# Mutating a nanobody against RelE

RelE is a bacterial translation repressor of the toxin-antitoxin kind.

Target sequence: MSYTVVLTNPAKKQIRKLPRSVQEQIIFMLEGLSEDPRPYHSTKLVGHQTAWRIKVGQYRVIYDIFDAELVVSVVRAAHRREVYR

The site spans a strand (V5 to L7) and helical residues from K12 to S34. It mixes nonpolar side chains (V5, L7, I15, I27, L30) with basic ones (K12, R16, R20) and acidic ones (E24, E31).

Starting nanobody: QVQLVESGGGLVQAGGSLRLACIASGRPVNIYNVAWFRQAPGKEREFVAAITGYLDTTYYGESVKGRFTISRDNAKNTVYLQMNRLKPEDTAVYFCAAAIGGLDGLDRPENYRFWGQGTQVTVSS

Here is the predicted structure of the unmutated complex.
């Protein structure tokens, strides 16, 4: 089962500001989400129906999973101290 | 895997505009770094523009910066090159190319694995 992974415009802007090595790690992780949107190191966010979080170094990537549409939508990426601001 | 076909080339007068399309099939174009290169007779292949997979970060060769715009339409599985204020020096065969991963060396043809067959752009005086 393969998911289409897309990014919101705010998520693209946030990721572009990160260190180049972190951007590459995030891109590699996104390719993995197309095959498995719930890898063992991801966490479902409490109080949200579709939202999940995955750690990439000191950064957190927030995404929604839409199983009916086979879509993953990346909505936010930020340093762990800032991701919920 | 991904197959690329260029279209939109042709003959245009200097100062005119053309829009090239790089139409992808087999795989979603969203995941690829896609670039345009061009080659004029007797010259080496020259980097024109690139757009990164997922993030849509864009890069331009110095000779086209400000005149050309690269973009991606995922719904049409297509990458476009809008070429404005064309000059006779822009005359070349234009190729689109694609690669997965990496954010370095986007201007190097050897980093691209999949190539279209090219489309001729001719700019007359």
């Amino acid at each position: 089962m393969s998911y289409t992974v897309v990014l919101t415009n705010p998520a693209k802007k946030q990721i572009r500001k990160l260190p180049r090595s972190v951007q590459e790690q995030i891109i590699f992780m996104l390719e993995g989400l197309s095959e498995d949107p719930r890898p063992y190191h991801s966490t479902k966010l409490v109080g949200h129906q579709t939202a999940w979080r995955i750690k990439v170094g000191q950064y957190r990537v927030i995404y929604d999973i839409f199983d009916a549409e086979l879509v993953v939508s990346v909505v936010r990426a930020a340093h762990r101290r800032e991701v919920y601001r | 895997q991904v197959q690329l076909v260029e279209s939109g080339g042709g003959l245009v007068q200097a100062g005119g505009s053309l829009r090239l399309a790089c139409i992808a099939s087999g795989r979603p174009v969203n995941i690829y770094n896609v670039a345009w290169f061009r080659q004029a007779p007797g010259k080496e292949r020259e980097f024109v523009a690139a757009i990164t997979g997922y993030l849509d970060t864009t890069y331009y060769g110095e000779s086209v910066k400000g005149r050309f715009t690269i973009s991606r339409d995922n719904a049409k599985n297509t990458v476009y090159l809008q070429m404005n204020r064309l000059k006779p020096e822009d005359t070349a065969v234009y190729f689109c190319a694609a690669a997965i991963g990496g954010l370095d060396g986007l201007d190097r043809p050897e980093n691209y694995r999949f190539w279209g067959q090219g489309t001729q752009v001719t700019v007359s005086s």

Numbering runs sequentially along each chain, with no antibody scheme. All structures and binding effects here come from computation, and none has been measured.

The nanobody initially uses all its binding loops: N30 in CDR1; Y54, L55 and D56 in CDR2; and L103 and D104 in CDR3. Each mutant is built from and compared with the current lead, the best design so far, beginning with this one.

## T57I and L103P

Together, T57I and L103P are predicted to impair binding. Binder L103 rests against target R20, Q23, E24 and I27, with backbone hydrogen bonds to R20 and E24. Proline, compact and lacking a backbone NH, only grazes R20, and the salt bridge from binder D104 to that arginine disappears. Position 57 stays peripheral, so the CDR3 change is the likelier cause.

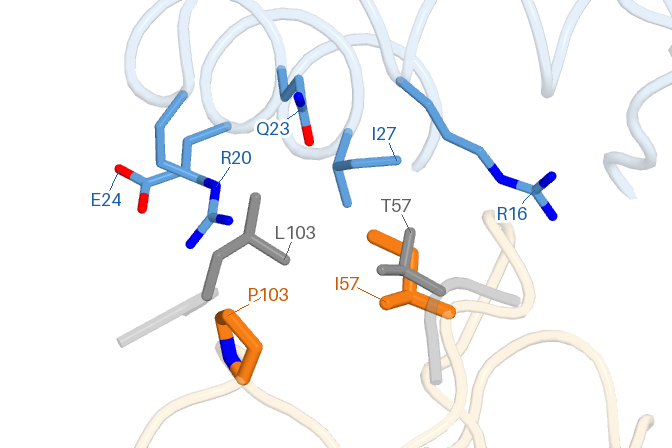
L103P and T57I beside target R16, R20, Q23, E24 and I27, with old side chains gray, new ones orange and target residues blue. In every panel, a dashed line is a polar contact in that particular model; the description keeps to bonds found in a majority of the models.

## L55F, G102L, L103F and D104M

Combining L55F, G102L, L103F and D104M is predicted to impair binding severely. In the lead, binder L55 touches target I15 and I27, and D104 pairs with target R20. The mutations add bulk in both loops and remove that charge, but the mutant cannot be placed reliably, leaving the cause open.

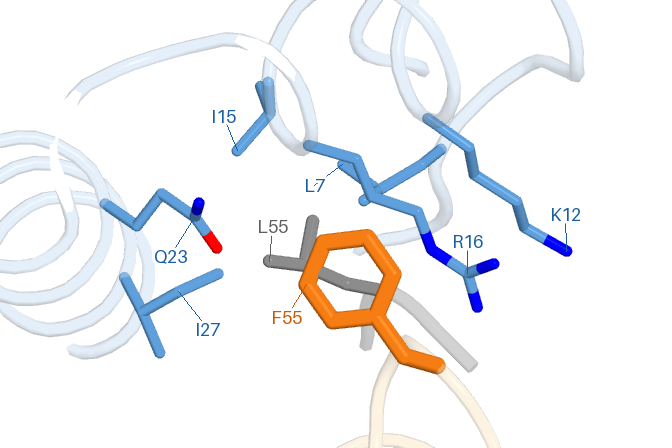
L55F among target L7, K12, I15, R16, Q23 and I27.

## Y54H and G102P

Y54H with G102P is also predicted to impair binding greatly. Binder Y54 covers target V5, L7, I27, L30 and E31, whereas G102 merely brushes target E24. A smaller, more polar histidine may suit that largely nonpolar patch poorly, though no dependable complex emerges and neither mutation is isolated.

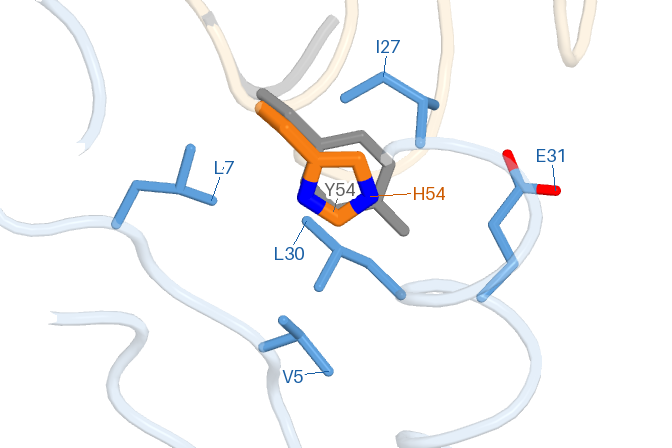
Y54H with target V5, L7, I27, L30 and E31.

## Y54D, G101L, G102V and D104A

The mutant carrying Y54D, G101L, G102V and D104A is predicted to impair binding heavily. Aspartate would bring negative charge to the nonpolar patch, near target E31, while CDR3 loses flexible glycines and its partner for target R20. With the binding mode uncertain, any of these could matter.

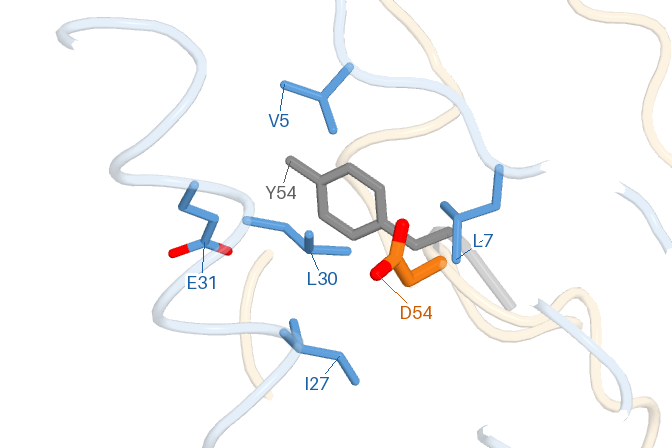
Y54D, laid onto the earlier design's pose, near target V5, L7, I27, L30 and E31.

## Y54F

On its own, Y54F is predicted to impair binding. Phenylalanine touches the same target residues as tyrosine, so the contacts do not explain the drop. Since only the hydroxyl differs, it evidently contributes something.

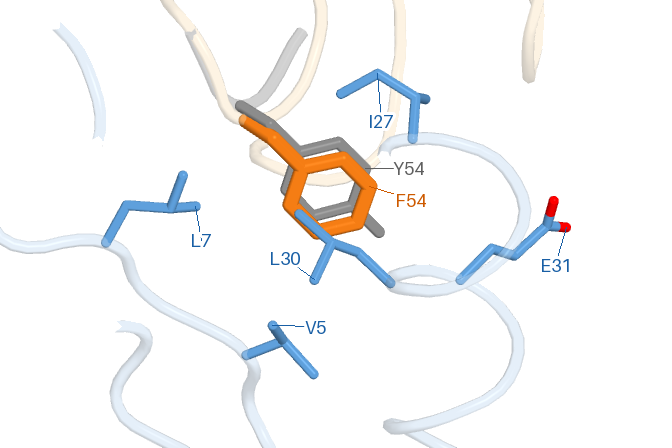
Y54F against target V5, L7, I27, L30 and E31.

## L55I

L55I is predicted to improve binding and becomes the current lead. Isoleucine keeps leucine's contacts with target I15 and I27 and its backbone hydrogen bond to R16, and now also leans on R16. Next door, binder D56 settles against target K12, its salt-bridge partner. The two side chains are isomers, so branching closer to the backbone seems simply to fit better.

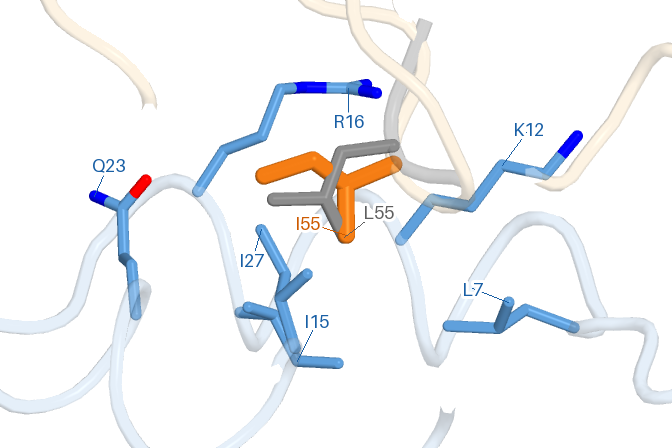
L55I amid target L7, K12, I15, R16, Q23 and I27.

## V29I, I31R, Y32L and G53R

As a group, V29I, I31R, Y32L and G53R are predicted to improve binding, and all are carried forward. Binder positions 31 and 53 previously offered little contact. Both arginines now form salt bridges with target E31, and R53 also lies along target I27. The same glutamate gains a salt bridge from binder R27 and a hydrogen bond from binder Y54. Positions 29 and 32 make no lasting contact, so charge pairing is the plausible explanation, although no single mutation can take the credit.

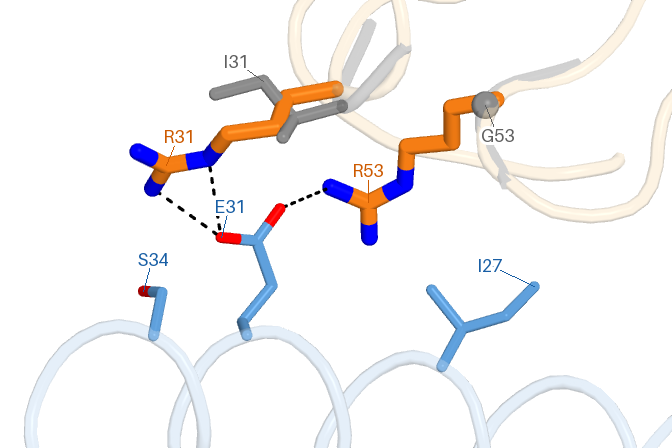
G53R and I31R near target I27, E31 and S34.

## I29V, R31I, R53G and I55L

The reversions I29V, R31I, R53G and I55L are predicted to impair binding sharply. The salt bridges and hydrogen bond to target E31 vanish, along with the snug contacts of binder 55 with target R16 and binder D56 with target K12. This mutant is the starting design plus Y32L, so that mutation alone cannot account for the earlier gains.

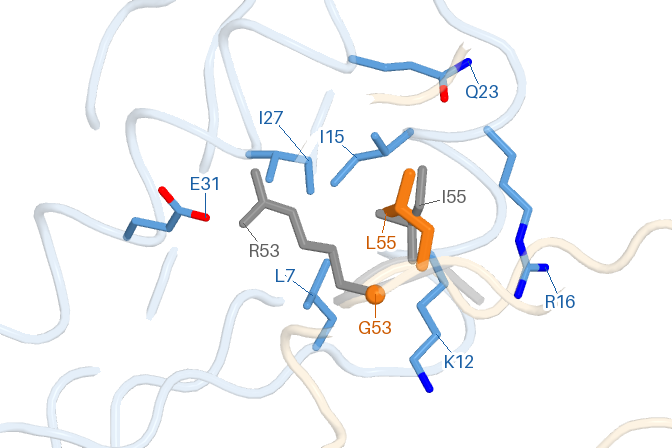
I55L and R53G with target L7, K12, I15, R16, Q23, I27 and E31.

## Y54F and I55K

For Y54F plus I55K, the change is predicted to impair binding markedly. Phenylalanine cannot supply tyrosine's hydrogen bond to target E31. Lysine brings positive charge to a nonpolar contact flanked by target K12 and R16, which may add repulsion. No trustworthy structure is available to check this.

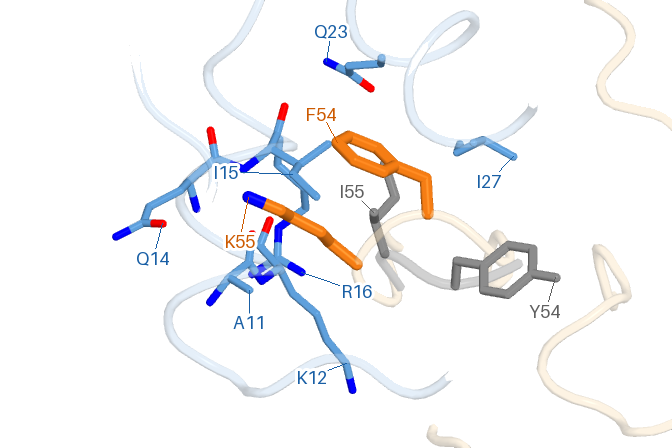
Y54F and I55K, laid onto the earlier design's pose, with target A11, K12, Q14, I15, R16, Q23 and I27.

## I55G

I55G alone is predicted to impair binding severely, leaving the nanobody's placement unresolved. Glycine could in principle keep the backbone hydrogen bond to target R16, but has no side chain to set against I15, R16 and I27. Lost packing and a floppier loop are both plausible causes.

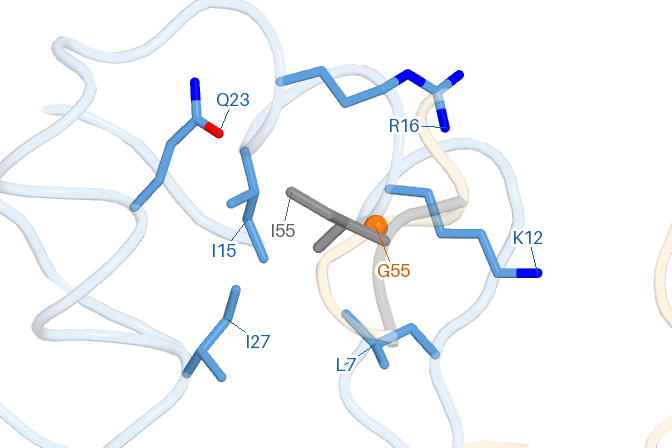
I55G, laid onto the earlier design's pose, near target L7, K12, I15, R16, Q23 and I27.

## Y54G

Y54G is likewise predicted to impair binding greatly. It removes both the ring covering target V5, L7, I27 and L30 and the hydroxyl available to E31. No convincing complex forms, consistent with the tyrosine serving as an anchor.

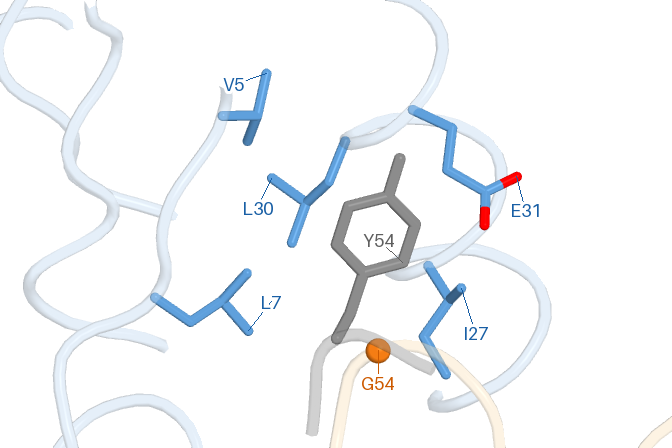
Y54G beside target V5, L7, I27, L30 and E31.

## R31K, I55V, T57Q and Y59L

Taken together, R31K, I55V, T57Q and Y59L are predicted to impair binding substantially. Lysine preserves the salt bridge to target E31, and glutamine gains contact with target R16. However, the shorter valine no longer reaches target I27, binder L103 loses that residue too, and position 59 gives up a faint touch on target R20. Uncovering I27 may be the cost, though the mutations are not separated.

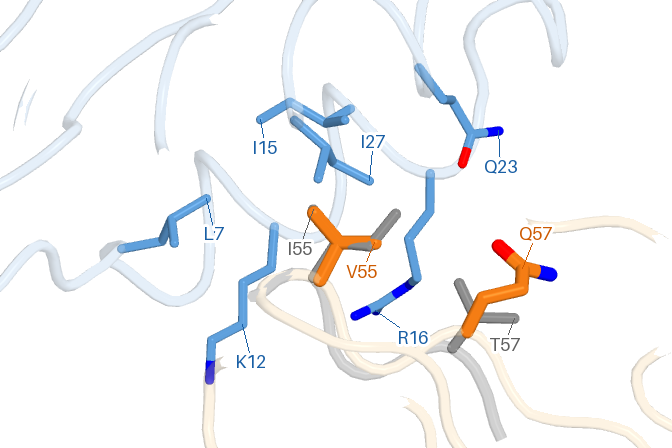
I55V and T57Q with target L7, K12, I15, R16, Q23 and I27.

## G102P and D104E

The pair G102P and D104E is predicted to improve binding and makes the new lead. Binder D104 formed a salt bridge with target R20 but sat near the like-charged E24. The longer glutamate lies against R20, with neither that bridge nor the unfavorable pairing. Proline lightly touches target E24, and binder L103 regains a backbone hydrogen bond to it. Reduced repulsion or a stiffer loop could be responsible. G102P also accompanied Y54H, so suspicion for that earlier result shifts toward the histidine.

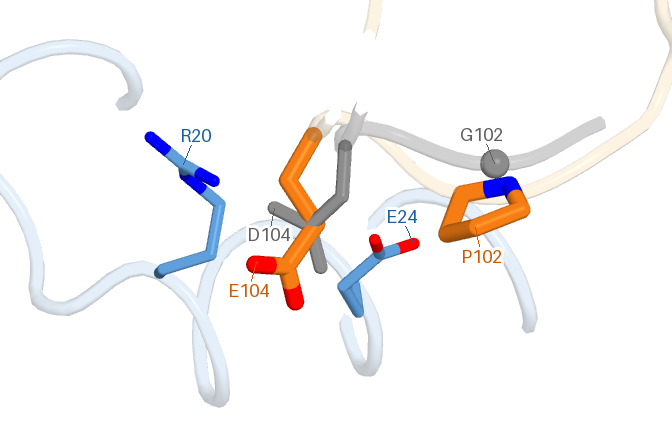
D104E and G102P beside target R20 and E24.

## N30Y

N30Y is predicted to leave binding about the same, and is not kept. Like asparagine, tyrosine hydrogen-bonds to the backbone of target V5, and it adds contact with T4 and V5. The extra contact along this strand brings no clear benefit.

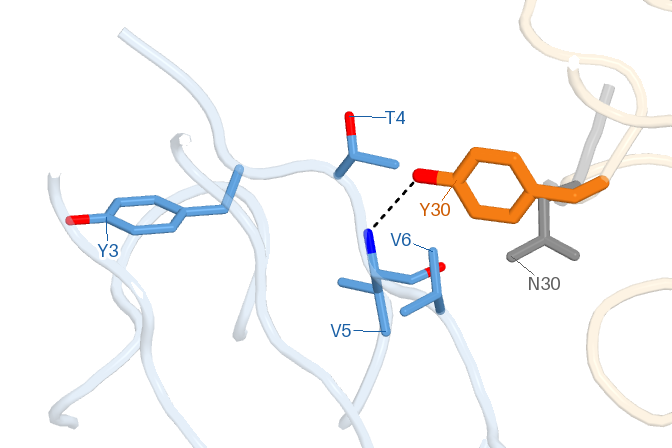
N30Y along target Y3, T4, V5 and V6.

## Y54V and T57Q

Pairing Y54V with T57Q is predicted to impair binding heavily, with no reliable arrangement of the chains. Valine is nonpolar but probably too short to span tyrosine's patch, and it cannot hydrogen-bond to target E31 through its side chain. Binder T57 only skims target R16, making position 54 the stronger suspect.

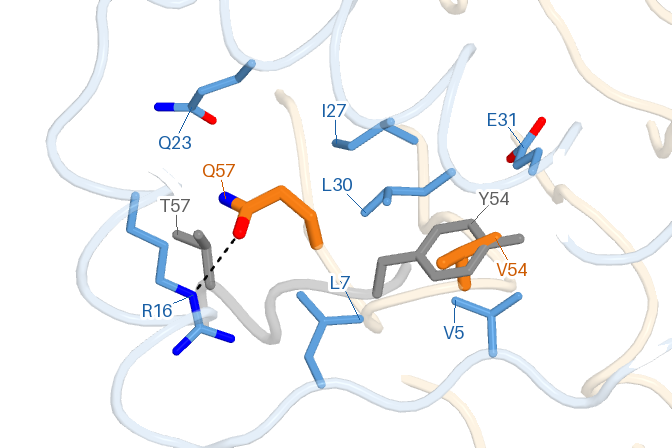
Y54V and T57Q with target V5, L7, R16, Q23, I27, L30 and E31.

## N30A, Y54R, I55F and D56S

N30A, Y54R, I55F and D56S are jointly predicted to impair binding severely. They remove the side chains that bond to target V5 and K12, put a charge on the nonpolar patch, and enlarge the residue facing target I15, R16 and Q23. The resulting model is too uncertain to apportion blame.

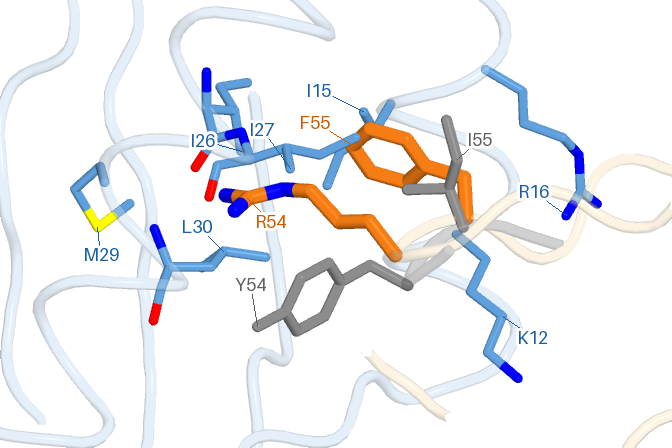
Y54R and I55F, laid onto the earlier design's pose, with target K12, I15, R16, I26, I27, M29 and L30.

## Y54A

Y54A is predicted to impair binding. Of tyrosine's partners, alanine retains only target I27. The losses spread: binder N30 drops its hydrogen bond to target V5, binder R31 its salt bridge to target E31, and binder D56 its close fit against target K12. Binder R53 does gain a salt bridge to target E24. The tyrosine thus appears to help position its neighbors.

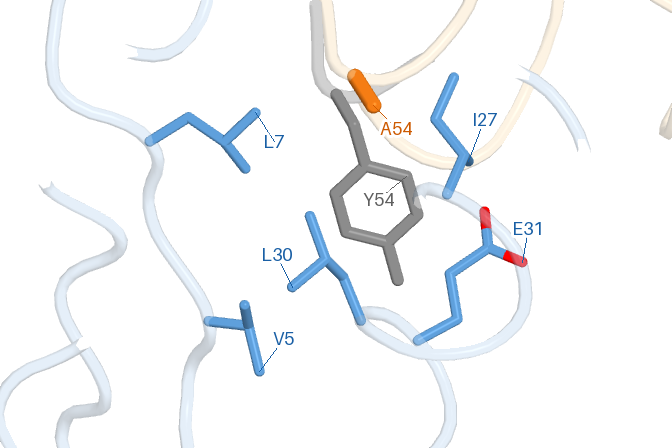
Y54A facing target V5, L7, I27, L30 and E31.

## Y54N

Y54N is predicted to impair binding greatly, and yields no credible complex. Asparagine can form hydrogen bonds but lacks the ring's reach and nonpolar surface, so polarity alone seems insufficient. Why alanine is tolerated better than asparagine or glycine remains unclear.

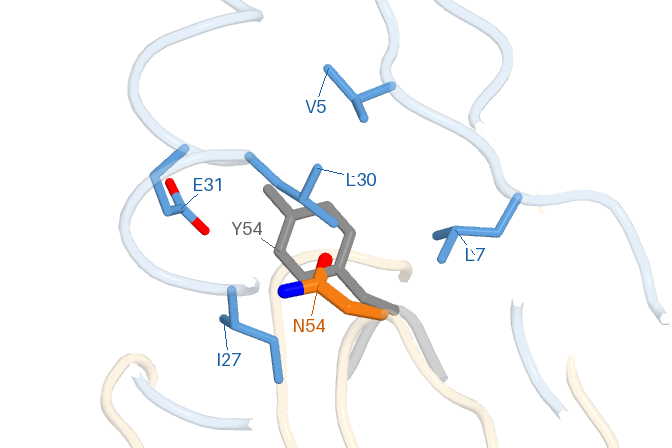
Y54N, laid onto the earlier design's pose, near target V5, L7, I27, L30 and E31.

## The final design

The best design carries V29I, I31R, Y32L, G53R, L55I, G102P and D104E. It is predicted to bind far better than the start, and its interface is modelled with confidence.

Final sequence: QVQLVESGGGLVQAGGSLRLACIASGRPINRLNVAWFRQAPGKEREFVAAITRYIDTTYYGESVKGRFTISRDNAKNTVYLQMNRLKPEDTAVYFCAAAIGPLEGLDRPENYRFWGQGTQVTVSS

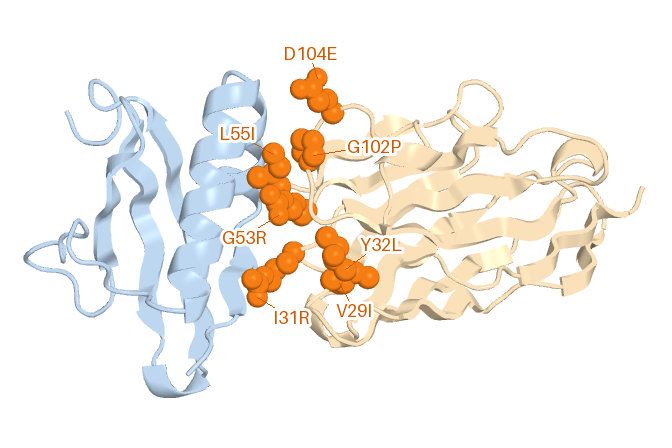
The final complex, with the target pale blue, the binder pale orange and side chains differing from the start as orange spheres.

## What RelE wants from a binder

The predictions favor a closely fitted nonpolar core in CDR2. Binder position 54 calls for tyrosine, with its ring over target V5, L7, I27 and L30 and a hydrogen bond to E31. Every mutant replacing it fares worse, even with phenylalanine. Position 55 favors isoleucine, fitted against target I15 and R16, over leucine or glycine.

Around that core, the favored designs match the target's charges: arginines at binder 31 and 53 for target E31, and aspartate at 56 for target K12. In CDR3, they keep leucine at 103 against target Q23, E24 and I27, flanked by P102 and E104, whose benefit is seen only as a pair. Binder position 30 accepts asparagine or tyrosine, either of which bonds to the target's strand.

The predictions argue against shrinking binder 54 or 55. Less certainly, because these mutations came in combinations, they also disfavor charge at either position, an aromatic at 55, proline at 103, and changes that uncover target I27.